# Antibody recognition of sorbitol-6-phosphate 2-dehydrogenase

The antibody Fv in this study covers a largely polar surface of sorbitol-6-phosphate 2-dehydrogenase from Enterobacteriaceae, where two helical segments give way to loops, one carrying a pair of aspartates. All structures and binding outcomes here are computed predictions, with no affinity measurements behind them.

Target, possibly one domain of the enzyme: MDQATKWLDLSGKVVIVTGGSMGLGEKMVENLHANGATVVYADLSPNQTFSQCDDITFIKCDVTDKKKLKT

Starting Fv: VH: EVKLVESGGGLVQPGGSRKLSCAASGFDFSSYNMAWVRQAPGKGPEWVAFIYYDGEQKYYADTVTGRFTISRENAKNTLYLEMSSLRSEDTAMYYCARTRRIRGFRVRVDYWGQGTSVTVSS VL: DVVMTQTPLSLPVSLGDQASISCRSSQSLSSSSLSNYVHWYLQKPGQSPKLLIYKNSKRASGVPDRFSGSGSGTDFTLKISRVEAEDLGVYFCSQSYYYPHTFGGGTKLEIK

Backbone model:
Amino acid sequence: MDQATKWLDLSGKVVIVTGGSMGLGEKMVENLHANGATVVYADLSPNQTFSQCDDITFIKCDVTDKKKLKT
Amino acid sequence: EVKLVESGGGLVQPGGSRKLSCAASGFDFSSYNMAWVRQAPGKGPEWVAFIYYDGEQKYYADTVTGRFTISRENAKNTLYLEMSSLRSEDTAMYYCARTRRIRGFRVRVDYWGQGTSVTVSS
Amino acid sequence: DVVMTQTPLSLPVSLGDQASISCRSSQSLSSSSLSNYVHWYLQKPGQSPKLLIYKNSKRASGVPDRFSGSGSGTDFTLKISRVEAEDLGVYFCSQSYYYPHTFGGGTKLEIK
């Protein structure tokens, strides 16, 4: 096992991704999960393709012009 | 209630062709990777073909590569398997399978359809 | 391809007995993360298979707690603590780590 393979193994790690439903955030969720991470992603709406994956969990973050994010 | 209902099976002669269909309901079909899994009489199941939720990537067992084509129509919630150059060893119950991702492209079947029987006999 | 060998091929039991079904892989699944890729299915007579145990030890929704899965390395076991009539059928193990993913040949649980 080479060094790059070792550092790409995220088994046992929990990673939080904000803005994870679309675009770059979506790709981050997919890549982290594929490399072993348990991923919690926060967005306004879930990405439905993640509902079919083990160890990916959605948290809704209410983002408004005048409010702070609450969980 | 997830439902997967296969159709299109039957008796076919060696060298013949068949197209199987699977009507899906009770879940967001376009979000799930799907598969065909077959089971010969008295045998364990065997993965036949796998297709990504968006239809962009497909995977085939070596025993069927070049003869079978998996496809999907997400607008119709339908999965397909086109089979050609059929052989007696293709005789099996064919199941439409919804898969769940464990990690990457490693999956398990979480729901199996009712199955449709294909018998290849001269 | 990784071969999943099930024993016994047929397992006659009396109702209320404990039943134990073995599944051996031809390649090691020995790390704790690799055992997460062993699953068990039950095919009741005249029905299609249904998921019973996933990730080695987790029960699928609606599966009674009399079913348990365990194992590591090459050796995996499904146990039924007290067999009921509804448990009849053929049990299949599967692995989903090595490509292609493969199933065992089955163990038929039948009542004496």

Residues are numbered sequentially along each chain, not by an antibody scheme. In the starting model, heavy-chain S31, Y32 and Y53 cover target Q48, T49 and Q52. The CDR-H3 loop runs along target S51 to D55 and reaches target H33, G36 and A37, while light-chain K55 pairs with target D54 and D55. This Fv is the initial running best, and each variant is built on and compared with the running best of the moment.

## CDR-H3 and the loop beyond target H33

Heavy-chain Y32->I + R103->L is expected to reduce affinity sharply. Y32 lies against target Q52. R103, in CDR-H3, hydrogen-bonds to the backbone of target H33, G36 and A37 and forms a salt bridge with target D55. Leucine's side chain can do neither, a plausible cause, but the variant has no reliable pose and the two mutations cannot be separated.

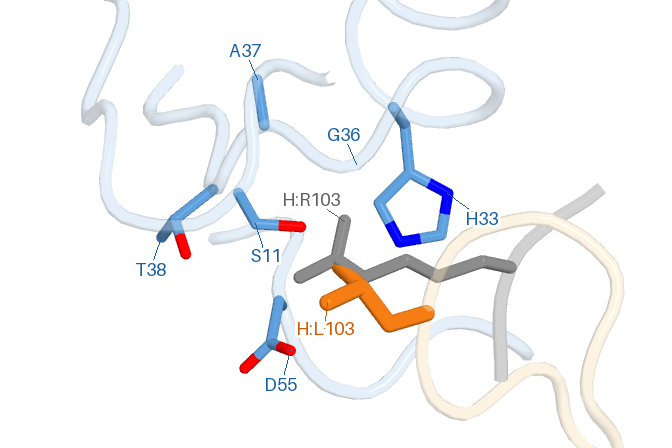
Heavy-chain R103->L near target H33, G36, A37 and D55, with the old side chain gray, the new one orange and target residues blue. Dashes in these pictures mark polar contacts in a single prediction; the text follows the consensus of the predictions, so the two can differ.

For heavy-chain S31->N + R103->G, the prediction is reduced affinity. S31, in CDR-H1, touches target Q48 and bonds to target Q52 through its backbone. Glycine at 103 removes the guanidinium group and all its polar contacts, which may explain the loss, although the new complex is too uncertain to interpret.

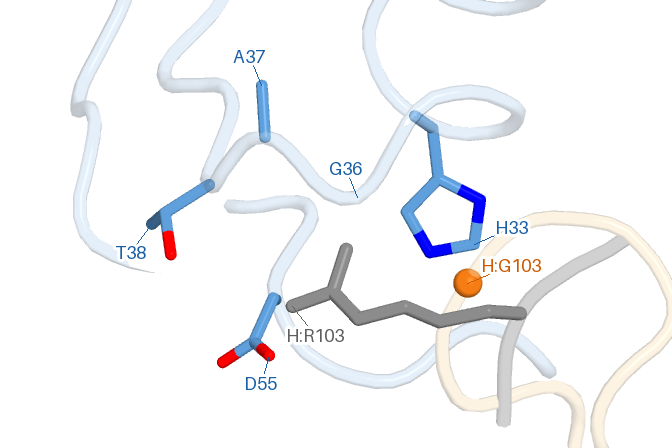
Heavy-chain R103->G near target H33, G36, A37 and D55.

A large drop in affinity is expected from heavy-chain I102->Y + R108->K, both in CDR-H3. I102 makes a backbone hydrogen bond to target H33, and R108 a salt bridge to target D54. Tyrosine adds bulk, and lysine keeps the charge with less reach, but without a dependable pose neither can be singled out.

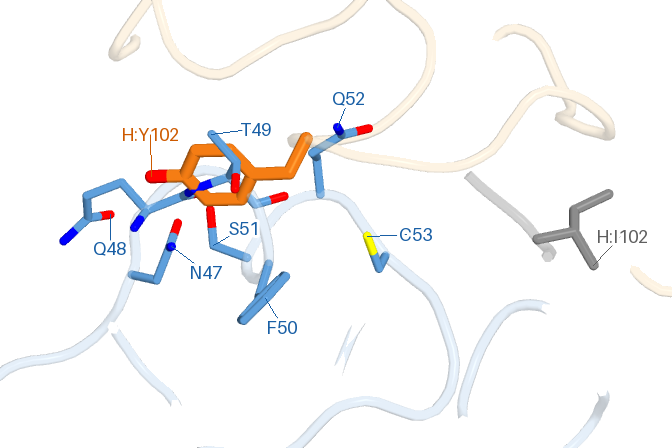
Heavy-chain I102->Y laid onto the earlier design's pose, with target Q48 to C53.

Heavy-chain I102->P + G104->S is also expected to reduce affinity greatly. G104 only grazes target A34. Proline lacks a backbone NH and restricts loop shape, so it could disrupt the bond from position 102 to target H33, though the model cannot place this variant with confidence. The starting Fv remains the running best.

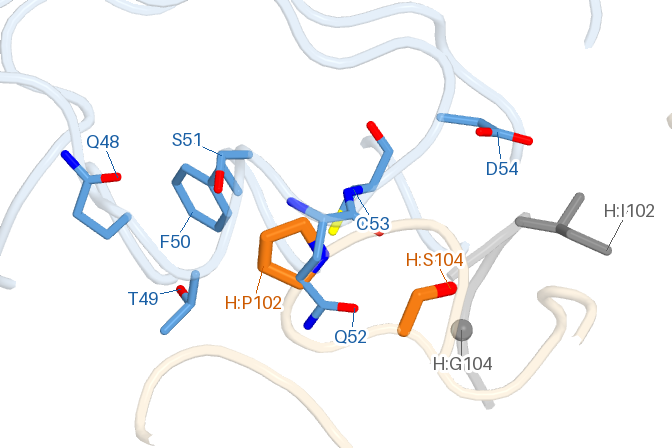
Heavy-chain I102->P + G104->S laid onto the earlier design's pose, with target Q48 to D54.

## Around target Q52 and the aspartate pair

Heavy-chain Y32->W + G104->L is expected to enhance affinity and becomes the running best. Where tyrosine met only target Q52, the broader indole also covers target S51. Leucine turns the glancing contact with target A34 into packing, and heavy-chain N33 gains a backbone hydrogen bond to target Q52. Better surface coverage is a likely explanation, with the share of each mutation unknown.

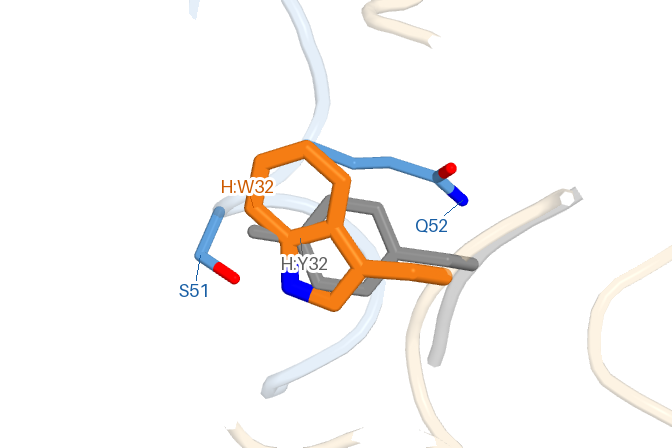
Heavy-chain Y32->W beside target S51 and Q52.

With heavy-chain R101->I + light-chain K55->R, expected affinity is enhanced, and both mutations are carried forward. Position 101 keeps its backbone-to-backbone bonds with target Q52 and D54, and isoleucine nestles against target Q52 as well as C53, where arginine in the preceding design packed only against C53. Light-chain R55, in CDR-L2, retains the salt bridges to target D54 and D55 but gives up lysine's packing against D54. Heavy-chain R103 also settles against target D55. The β-branched isoleucine may favor the extended backbone that such pairing requires.

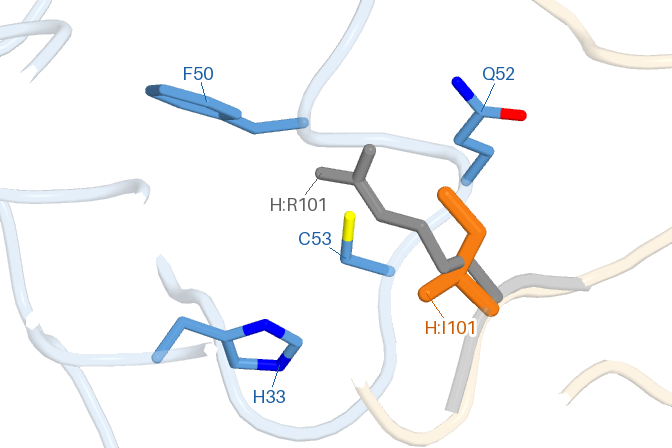
Heavy-chain R101->I among target H33, F50, Q52 and C53.

Heavy-chain W32->F + light-chain R55->K is expected to reduce affinity. The smaller ring keeps target Q52 but loses S51, while lysine still bridges both aspartates. Packing also disappears between heavy-chain S31 and target T49, and between heavy-chain R103 and target D55. This suggests value in the tryptophan, the arginine or both, so the running best keeps them.

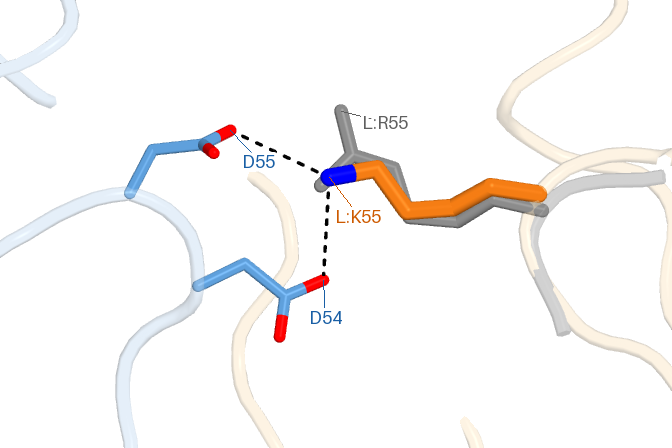
Light-chain R55->K beside target D54 and D55.

Expected affinity falls steeply with heavy-chain S31->R + T99->N. The arginine still touches target Q48 and trades packing against target T49 for a hydrogen bond, but the backbone bond to target Q52 is gone. T99 merely brushed Q52, and asparagine makes no lasting contact. Heavy-chain N33 loses its bond to Q52 too, while heavy-chain Y53 and R103 lose packing against target T49 and D55, respectively. One new side-chain bond apparently cannot offset this wider loosening.

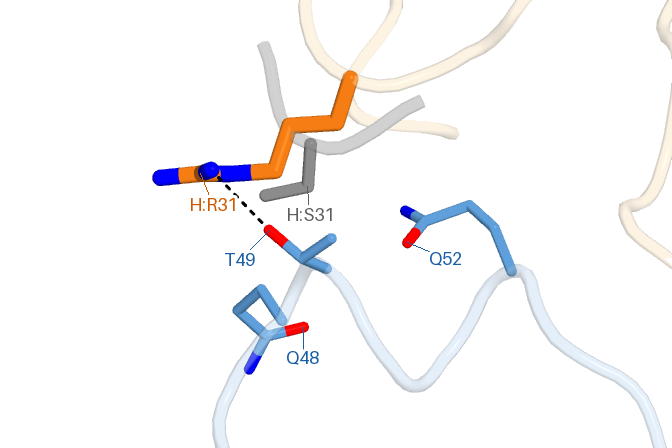
Heavy-chain S31->R beside target Q48, T49 and Q52.

## The flanks of CDR-H3 and its neighboring loops

Heavy-chain F105->K + R108->S is expected to reduce affinity substantially. F105 rests against target M1, a hydrophobic partner poorly suited to lysine, and serine cannot replace the salt bridge from R108 to target D54. Either change could matter, and no trustworthy pose emerges to distinguish them.

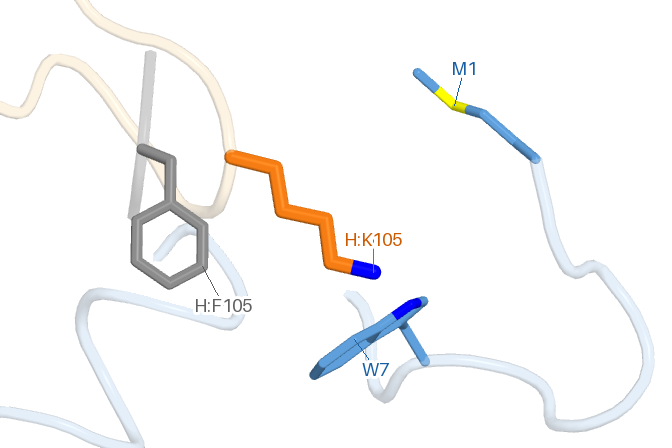
Heavy-chain F105->K near target M1 and W7.

The prediction for heavy-chain R100->F + L104->F is a large reduction in affinity. R100 hydrogen-bonds to the backbone of target S51 and C53, lies against Q52 and forms a salt bridge with D54. Phenylalanine keeps only packing, against target Q52, C53 and D54. At 104, the ring reaches target E30 as well as A34. Added nonpolar contact probably compensates poorly for leaving a carboxylate and backbone groups without their arginine partner.

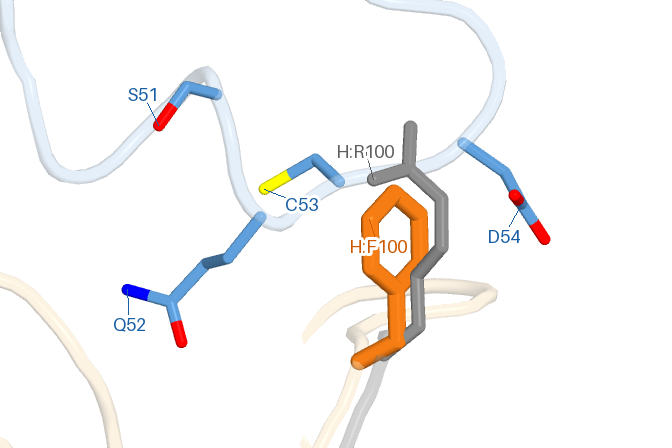
Heavy-chain R100->F beside target S51, Q52, C53 and D54.

Heavy-chain N33->H + I102->N should reduce affinity considerably, according to the model. The new histidine keeps the backbone bond to target Q52 and adds packing there. Asparagine at 102, however, loses the bond to target H33 and only skims that residue and target D54. Neighboring heavy-chain R103 loses hydrogen bonds to target H33 and A37, suggesting that isoleucine helps hold this part of the loop in position.

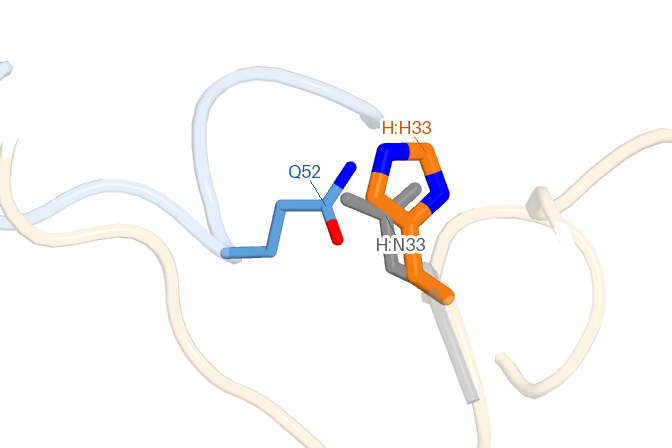
Heavy-chain N33->H beside target Q52.

Heavy-chain L104->G + light-chain S35->I is expected to enhance affinity, making this variant the running best. Restoring glycine leaves only a faint contact with target A34, so leucine's packing there appears dispensable. Neither serine nor isoleucine at light-chain 35, in CDR-L1, makes sustained contact with the target, but adjacent light-chain L34 now meets target G12. A shift in that loop is possible, although the mutated residues' own contacts do not explain the gain.

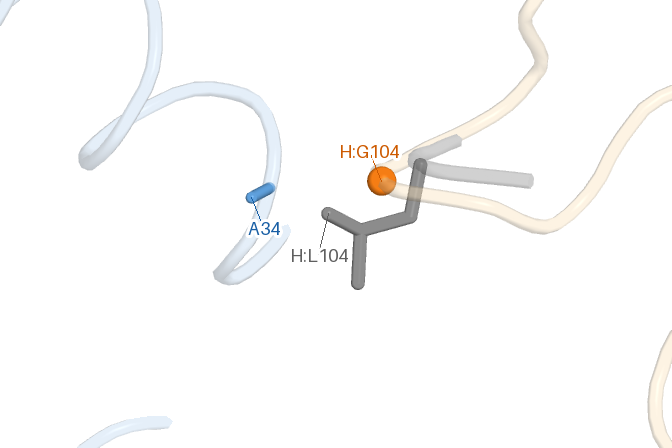
Heavy-chain L104->G beside target A34.

## CDR-H3 against target H33, D54 and D55

A marked reduction in affinity is expected for heavy-chain I101->L + R108->K, conservative as both mutations are. Leucine preserves the backbone pairing and the contact with target C53, but packs against target H33 instead of Q52. Lysine still bridges to target D54, and light-chain L34 loses target G12. These modest changes do not fully account for so large an effect.

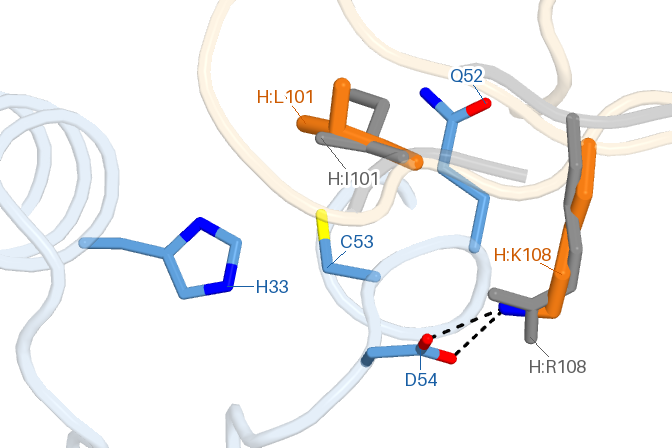
Heavy-chain I101->L + R108->K among target H33, Q52, C53 and D54.

Heavy-chain W32->S + R103->E is expected to reduce affinity severely. Serine removes the ring covering target S51 and Q52. Glutamate replaces arginine's hydrogen-bond donors with a negative charge that would probably repel target D55. The variant's placement is too uncertain to confirm either effect.

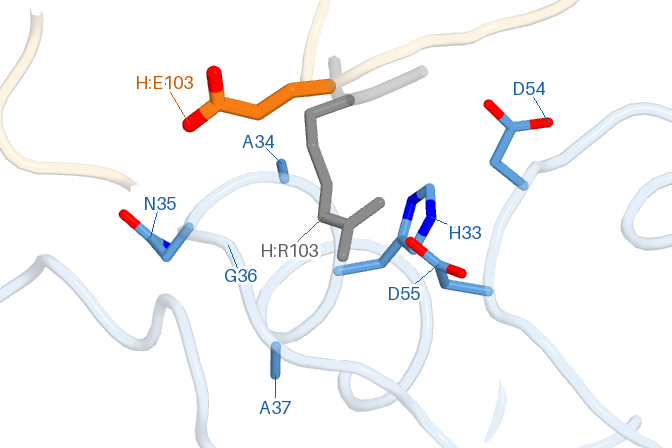
Heavy-chain R103->E laid onto the earlier design's pose, with target H33 to A37, D54 and D55.

With heavy-chain R103->Y + R108->H, expected affinity drops heavily and no credible pose is found. Tyrosine and largely neutral histidine are unlikely to sustain the arginines' salt bridges to target D55 and D54, and a single hydroxyl cannot reproduce the hydrogen bonding of R103. The running best stands.

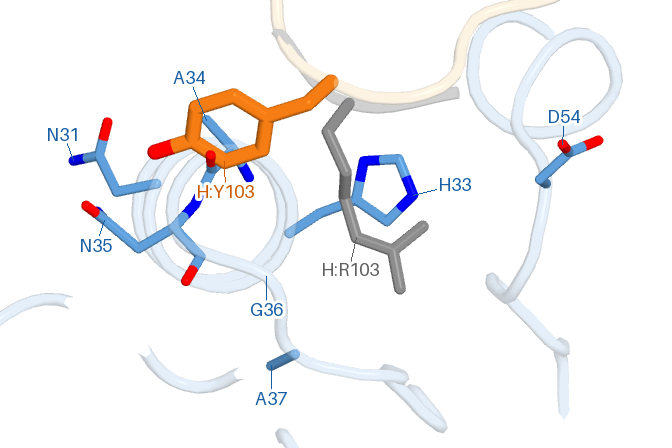
Heavy-chain R103->Y laid onto the earlier design's pose, with target H33 to A37 and D54.

## What the surface asks of a binder

The best design overall carries heavy-chain Y32->W + R101->I and light-chain S35->I + K55->R, with heavy-chain 104 back at glycine. Its predicted affinity is far above that of the starting Fv, and its interface is modelled with moderate confidence.

Final Fv: VH: EVKLVESGGGLVQPGGSRKLSCAASGFDFSSWNMAWVRQAPGKGPEWVAFIYYDGEQKYYADTVTGRFTISRENAKNTLYLEMSSLRSEDTAMYYCARTRIIRGFRVRVDYWGQGTSVTVSS VL: DVVMTQTPLSLPVSLGDQASISCRSSQSLSSSSLINYVHWYLQKPGQSPKLLIYRNSKRASGVPDRFSGSGSGTDFTLKISRVEAEDLGVYFCSQSYYYPHTFGGGTKLEIK

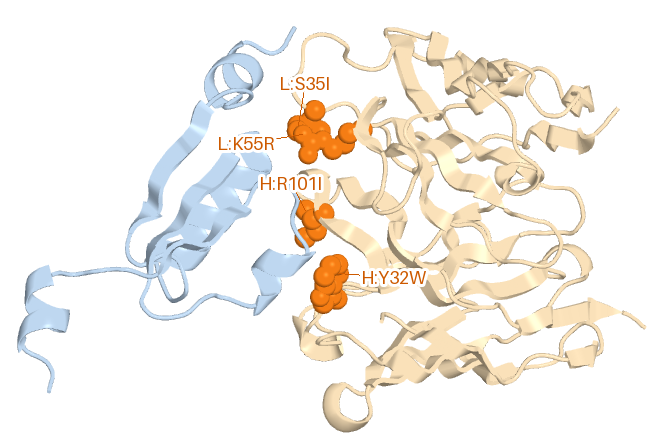
The whole final complex, with the target pale blue, the binder pale orange and side chains that differ from the start as orange spheres.

The predictions favor arginine at heavy-chain 100, 103 and 108 and light-chain 55, surrounding target D54 and D55. Heavy-chain R100 and R103 also satisfy exposed target backbone. Around target Q52, they favor a small serine at heavy-chain 31, a broad tryptophan at 32 and isoleucine at 101, with isoleucine at 102 bonding through its backbone to target H33. Heavy-chain 104 needs no side chain, and light-chain I35 accompanies contact between light-chain L34 and target S11 and G12.

Because mutations came in pairs, these preferences are inferences. The predictions argue against neutralizing or reversing the charges facing the aspartates, replacing heavy-chain I102, shrinking heavy-chain W32, or trading backbone hydrogen bonds for extra bulk.